Scientist: The target is the NIF system FeS cluster assembly NifU N-terminal domain-containing protein from Lactobacillaceae.

Target sequence: MGLSKLDNLYRQVILEHATHPHHHGSLDDSEKTIELRNPTCGDVLKVELIMANDKVQKVAFSGTGCTISQASASMMTDEIIGKSKEEIEEMVTIFSEMVMGQEIDDDLLGEAAILEGVAQFPARIKCATLAWKAAYQAVNLEN

Starting minibinder sequence: SLNLSDNEIREIVIAGIMPPIERIKAQGLSSPVARRFMGRIYRKMRGLSEKLQREVIQEIFDELRKGQ

Structure prediction before any mutation:
């Protein structure tokens, strides 16, 4: 009956990231810290970064939120490790375009591209983007 | 709501699966959209049994053949 196994695969990926998020916690020596709130869905996310040689060496996120915001944050932390500020800015731009419904080359998004369907659910767009916006702001912080 | 139901997650997933499928039907299996879509699927299947991987791939190709 159509794509039921693929549907289950995608749902399992989202649920696994939301319930067992990657890089969840805090960094002892955080260099860059941004906390953002999405008042529409009540999400609060904090993103912490340590940079080395202009690339993300360590990342953590914490906070509360819906299934989509937690899964998106978990996927985001996986994708930005080892990336430069400029690469992250490009990744965040592409992710934002994707959830706004634009067709994009999503090879730069890796696993996070699974969230493309959010574009058809306006109430969840901010949930999906919150962690990416926090990462964008964090890499742009002046120390 | 602040907490997503299983049904809402399913609807978001389906909304992300069907448009790429429709674009692949229109543009062909050699298209960039087909390559990106299949690449994501292969990466997600990496930890699954070979049987389940074949079933997912078969399911996708069965869907692509509809209306051909």
């Amino acid at each position: 009956m159509g794509l039921s196994k693929l549907d289950n695969l995608y749902r399992q990926v989202i649920l696994e990231h939301a319930t067992h998020p990657h890089h969840h916690g805090s960094l002892d020596d955080s260099e860059k810290t941004i906390e953002l709130r999405n008042p529409t869905c009540g999400d609060v996310l904090k993103v912490e970064l340590i940079m080395a040689n202009d690339k993300v060496q360590k990342v953590a996120f914490s906070g509360t939120g819906c299934t989509i915001s937690q899964a998106s944050a978990s996927m985001m932390t996986d994708e930005i490790i080892g990336k430069s500020k400029e690469e992250i800015e490009e990744m965040v731009t592409i992710f934002s375009e994707m959830v706004m419904g634009q067709e994009i080359d999503d090879d730069l998004l890796g696993e996070a591209a699974i969230l493309e369907g959010v574009a058809q659910f306006p109430a969840r767009i901010k949930c999906a983007t919150l962690a990416w916006k926090a990462a964008y702001q964090a890499v742009n912080l002046e120390n | 709501s602040l907490n997503l139901s299983d049904n809402e997650i399913r609807e978001i997933v389906i909304a992300g699966i069907m448009p790429p499928i429709e674009r692949i039907k229109a543009q062909g299996l050699s298209s960039p959209v087909a390559r990106r879509f299949m690449g994501r699927i292969y990466r997600k299947m990496r930890g699954l049994s070979e049987k389940l991987q074949r079933e997912v791939i078969q399911e996708i190709f069965d869907e692509l053949r509809k209306g051909q």

All structures and outcomes here come from computation, not from experiment.

How does the binder mutant I12→T fare against the starting design?

Colleague: It is predicted to fare worse. I12, in the binder's first helix, nestles against the target's I68, G117, V118 and F121, whereas threonine keeps only V118. A smaller, more polar side chain probably covers this hydrophobic patch poorly. The starting design remains the incumbent.

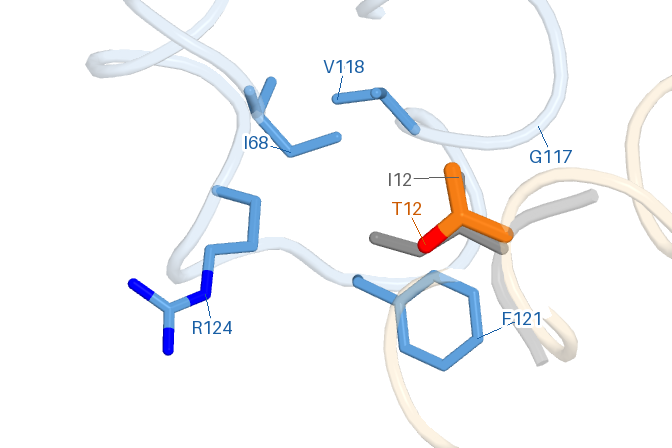
I12→T beside target I68, G117, V118 and F121, with the old side chain gray, the new one orange and target residues blue. Dashes in these pictures mark polar contacts in a single prediction; a bond that most other predictions lack is treated as absent in the text.

Scientist: What consequence does S1→E have for binding?

Colleague: Essentially none is predicted, so the edit is dropped. Neither serine nor glutamate at the binder's N-terminus holds a lasting contact with the target. Nearby, binder L4 gains a backbone hydrogen bond to target T67, without evident benefit.

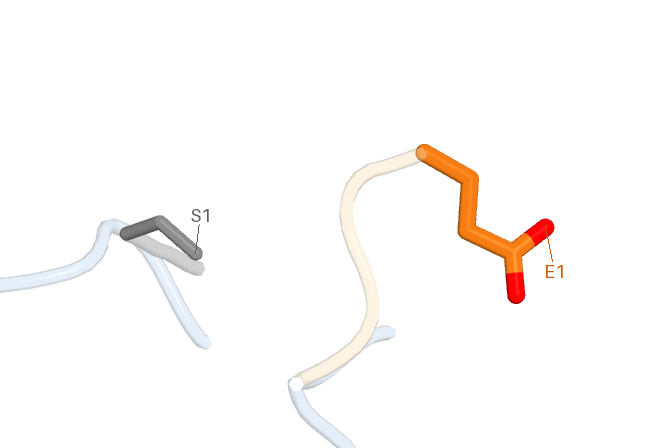
S1→E, with the old binder laid onto the new pose and no target residue close enough to draw.

Scientist: With V56→I, is binding tightened or loosened?

Colleague: Tightened, according to the prediction. Valine in the third helix only grazes the target's K5 and L6, while isoleucine settles against both, so the extra carbon seems to fill a small gap. Binder E59 also gains a salt bridge with target K5. This mutant becomes the incumbent.

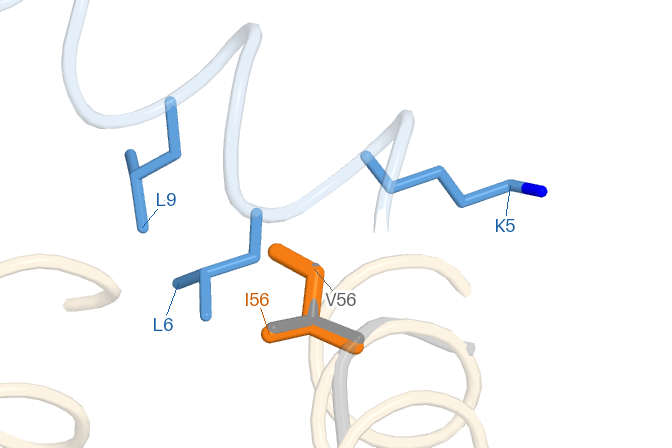
V56→I beside target K5, L6 and L9.

Scientist: How does P20→D compare with the incumbent?

Colleague: It is predicted to fare far worse, and is discarded. The proline, in the first helix, just brushes target E116. The mutant cannot be placed reliably on the target, so its contacts are unknown. One plausible cause is repulsion, since aspartate would bring a negative charge near the target's acidic E116 and D106.

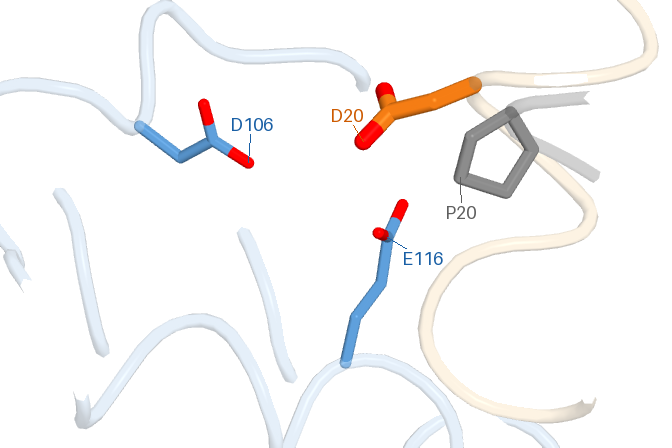
P20→D laid onto the earlier design's pose, near target D106 and E116.

Scientist: What does I17→M do to binding?

Colleague: Predicted binding becomes much weaker, so isoleucine stays. From the first helix it rests against the target's L6, D7 and Y10, and with methionine no trustworthy arrangement of the complex emerges. Both residues are hydrophobic, which suggests that this site prefers isoleucine's compact, branched shape to a longer, flexible chain.

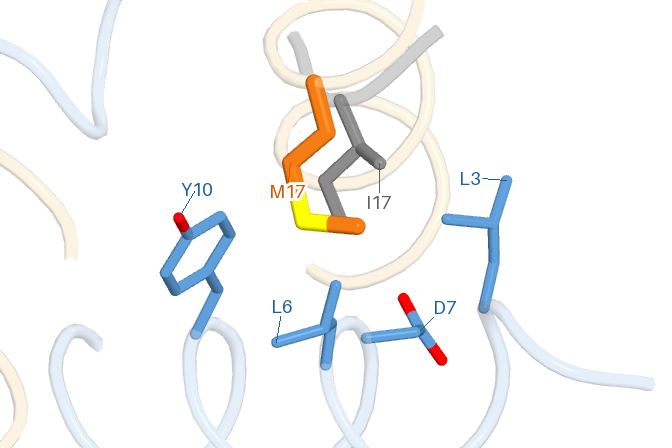
I17→M among target L3, L6, D7 and Y10.

Scientist: Does K44→L tighten or loosen binding?

Colleague: It tightens it greatly in the prediction. The lysine, in the second helix, lies against the target's L9, Y10 and I114. Leucine keeps these neighbours and adds target E111, and probably suits this largely hydrophobic surface because it has no charge to bury.

Binder R40 also gains a hydrogen bond to target Y10 and a salt bridge with target E116, although the bridges from binder R36 to target D106 and binder E59 to target K5 are lost. The edit joins V56→I in the incumbent.

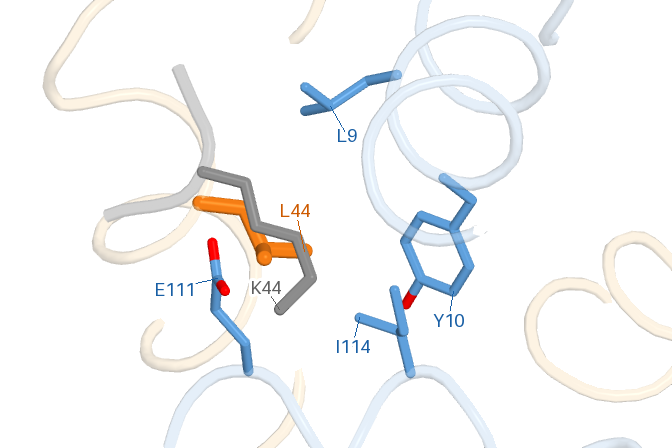
K44→L beside target L9, Y10, E111 and I114.

Scientist: How does the mutant I9→L + P19→T + I41→V fare?

Colleague: It is predicted to fare better. At binder position 9, isoleucine meets only target L15, while leucine reaches the target's R11 and I14 as well. Further along the first helix, threonine turns proline's glancing contact with target Q120 into a hydrogen bond. In the second helix, valine at 41 keeps target L6 but gives up Y10.

Elsewhere, binder I21 meets target L3, and binder R23 and Q27 gain hydrogen bonds to the target's G101 backbone and E103, respectively. Binder L4 loses target C66 and its hydrogen bond to T67, and binder L44 loses target E111. No edit can be credited alone, and all three pass into the incumbent.

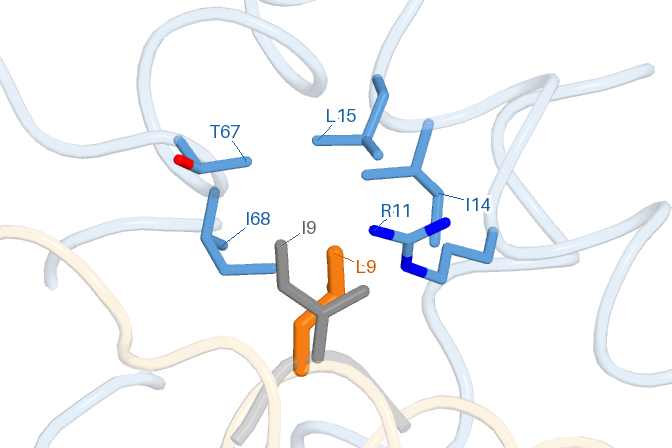
I9→L beside target R11, I14, L15, T67 and I68.

Scientist: What consequence does the binder edit I14→W have?

Colleague: Computed binding is about unchanged. Isoleucine in the first helix contacts target M1, and tryptophan extends to target L3 too, with minor contact shifts elsewhere. The target's N-terminal end may be too flexible to reward extra bulk. The incumbent keeps isoleucine.

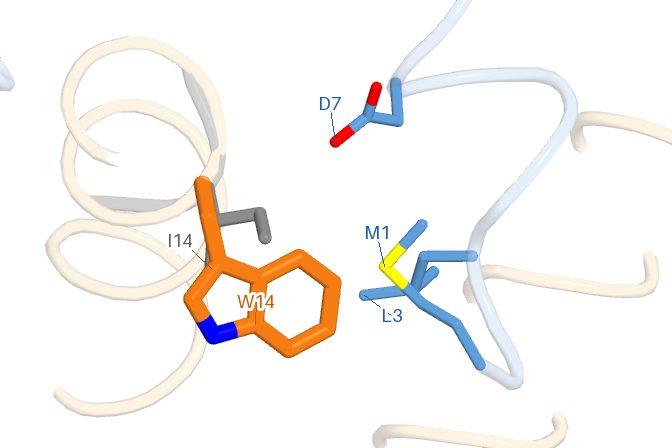
I14→W near target M1, L3 and D7.

Scientist: With Q58→E, is binding tightened or loosened?

Colleague: Seemingly neither, going by the prediction. This third-helix position has no stable contact with the target as either glutamine or glutamate, so the new charge has no partner there. Binder L2 picks up target G65, but the incumbent stands.

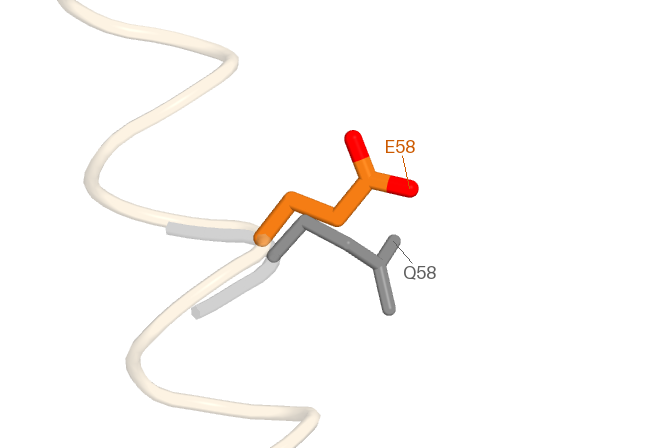
Q58→E, with no target residue near enough to be shown.

Scientist: How does R10→I fare against the incumbent?

Colleague: About equally in the prediction, so it is not kept. This first-helix arginine forms a salt bridge with target D7 in the starting design, but has no persistent contact in the incumbent. Isoleucine only skims target R11, so little appears to be lost or gained.

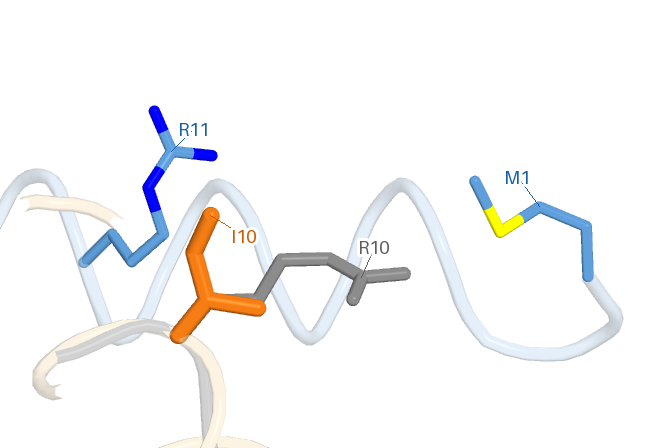
R10→I near target M1 and R11.

Scientist: What does P20→N do to binding?

Colleague: Predicted binding stays much the same, and proline is retained. Asparagine forms a hydrogen bond to target E116, which proline hardly reaches. Binder R10 regains its bridge to target D7, while binder A15, I21 and L44 each lose some packing. Since asparagine resembles aspartate in size, the large penalty for P20→D probably comes from the charge and not from removing proline.

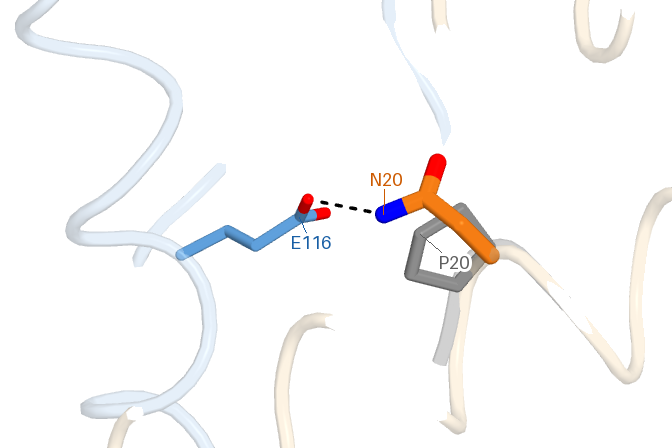
P20→N beside target E116.

Scientist: Is binding tighter or looser with E59→N?

Colleague: Neither, as modelled. The third-helix glutamate lies against the target's G2, L3 and K5, hydrogen-bonds to the backbone of S4, K5 and L6, and forms a salt bridge with K5. Asparagine keeps only G2. New links from binder E55 to target K5 and binder N3 to target R124 might compensate, but the contacts do not really explain the tolerance. Glutamate stays.

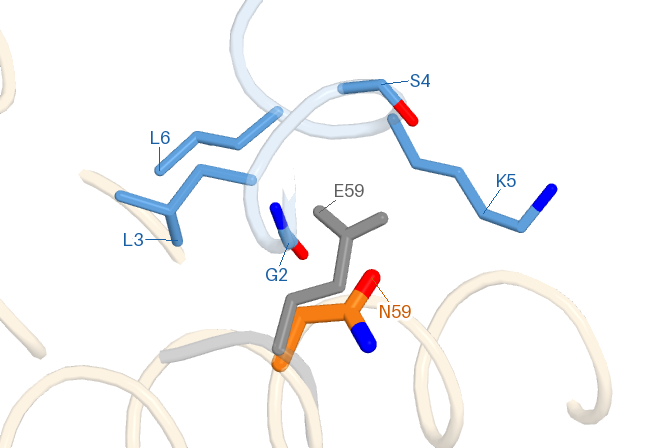
E59→N beside target G2, L3, S4, K5 and L6.

Scientist: How does the R23→K mutant fare?

Colleague: It is expected to fare about equally. Arginine in the first helix pairs with the target's E103 and E116 and hydrogen-bonds to its G101 backbone. Lysine keeps just the E103 bridge, and binder Q27 loses its hydrogen bond to that residue. A positive charge may be enough here. The incumbent is unchanged.

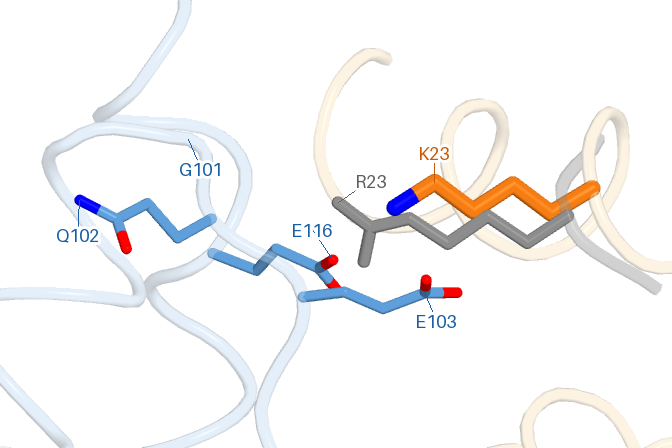
R23→K near target G101, Q102, E103 and E116.

Scientist: What consequence does Q27→R have?

Colleague: None of note for predicted binding, so glutamine stays. Its hydrogen bond to target E103 becomes a salt bridge, while binder R23 loses its bond to the target's G101 backbone. Binder R23 and R36 already pair with E103, so another positive charge may add little.

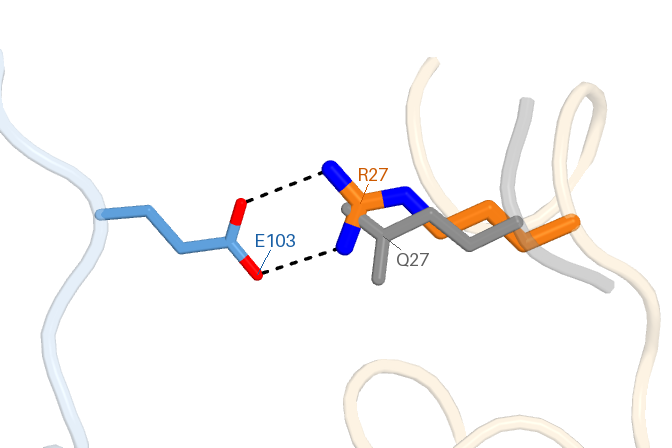
Q27→R beside target E103.

Scientist: With D6→S, is binding tightened or loosened?

Colleague: The prediction shows neither. Early in the first helix, aspartate and serine alike make no sustained contact with the target, which probably explains the indifference. The edit is not carried forward.

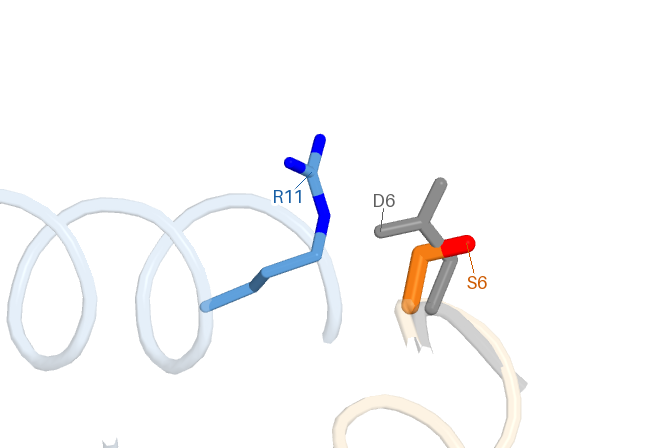
D6→S near target R11.

Scientist: How does R35→H compare with the incumbent?

Colleague: It is predicted to fare about equally, and is set aside. Unlike its second-helix neighbour R36, binder R35 does not engage the target consistently, and neither does histidine in its place.

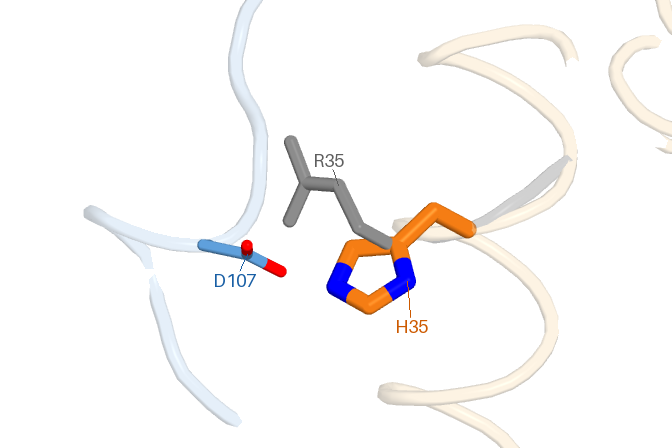
R35→H near target D107.

Scientist: What does E11→A + I14→M + P20→N do to binding?

Colleague: Computed binding is about unchanged. Alanine at 11 still contacts target F121, as glutamate does. Methionine at 14 adds target L3 and D7 to the existing M1 contact, and asparagine at 20 again hydrogen-bonds to target E116. Binder N3, D6 and R10 gain polar contacts, while binder A15, I17 and I21 lose some packing. These changes may offset one another, and the incumbent stays.

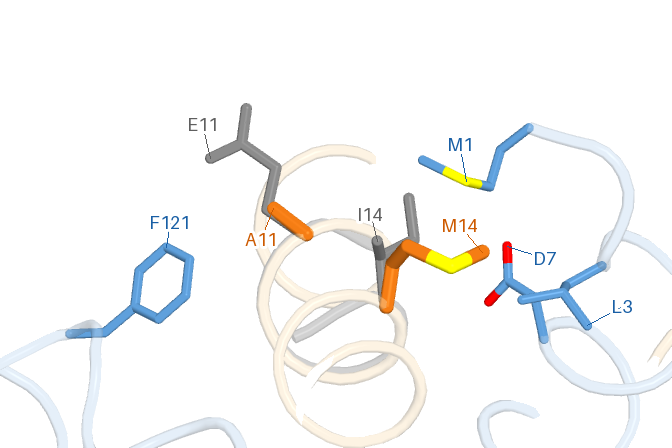
I14→M and E11→A with target M1, L3, D7 and F121.

Scientist: Which design is best overall?

Colleague: It is the one carrying I9→L + P19→T + I41→V + K44→L + V56→I. It is predicted to bind far better than the starting design, and its interface is modelled with confidence.

Final sequence: SLNLSDNELREIVIAGIMTPIERIKAQGLSSPVARRFMGRVYRLMRGLSEKLQREIIQEIFDELRKGQ

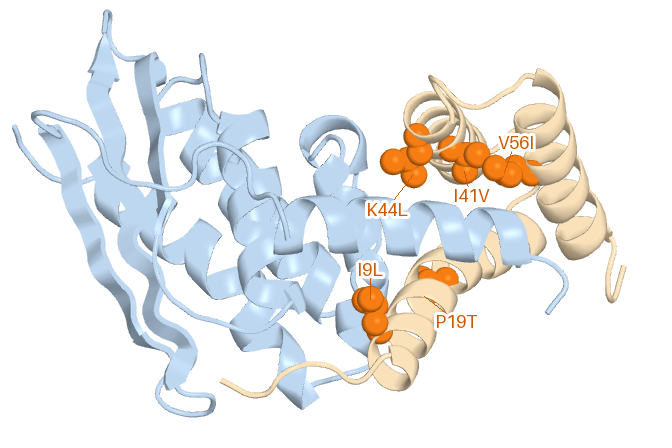
The whole final complex, with the target pale blue, the binder pale orange and the side chains that differ from the start as orange spheres.

Scientist: What does this target want from a binder?

Colleague: The predictions favor well-fitted hydrophobic side chains at the core. Isoleucine at binder position 12 covers the target's I68, V118 and F121. Isoleucines at 17 and 56 and leucine at 44 gather around the target helix bearing L6, L9 and Y10. Leucine at 9, threonine at 19 and valine at 41 are favored as a set.

Around that core, binder R23, R36, R40 and R43 offer positive charges to the acidic stretch formed by target E103, D106, D107 and E116, and binder E8 pairs with target R124. Of these, only position 23 is varied, and lysine serves about as well there.

The predictions argue against aspartate at binder position 20, a small polar residue at 12, methionine at 17 and lysine at 44. They show little return from extra bulk at 14, extra charge at 27, or the edits at 1, 6, 10, 35 and 58. Even the extensive contacts of binder E59 can be traded away, so a rich set of contacts does not by itself mean stronger predicted binding.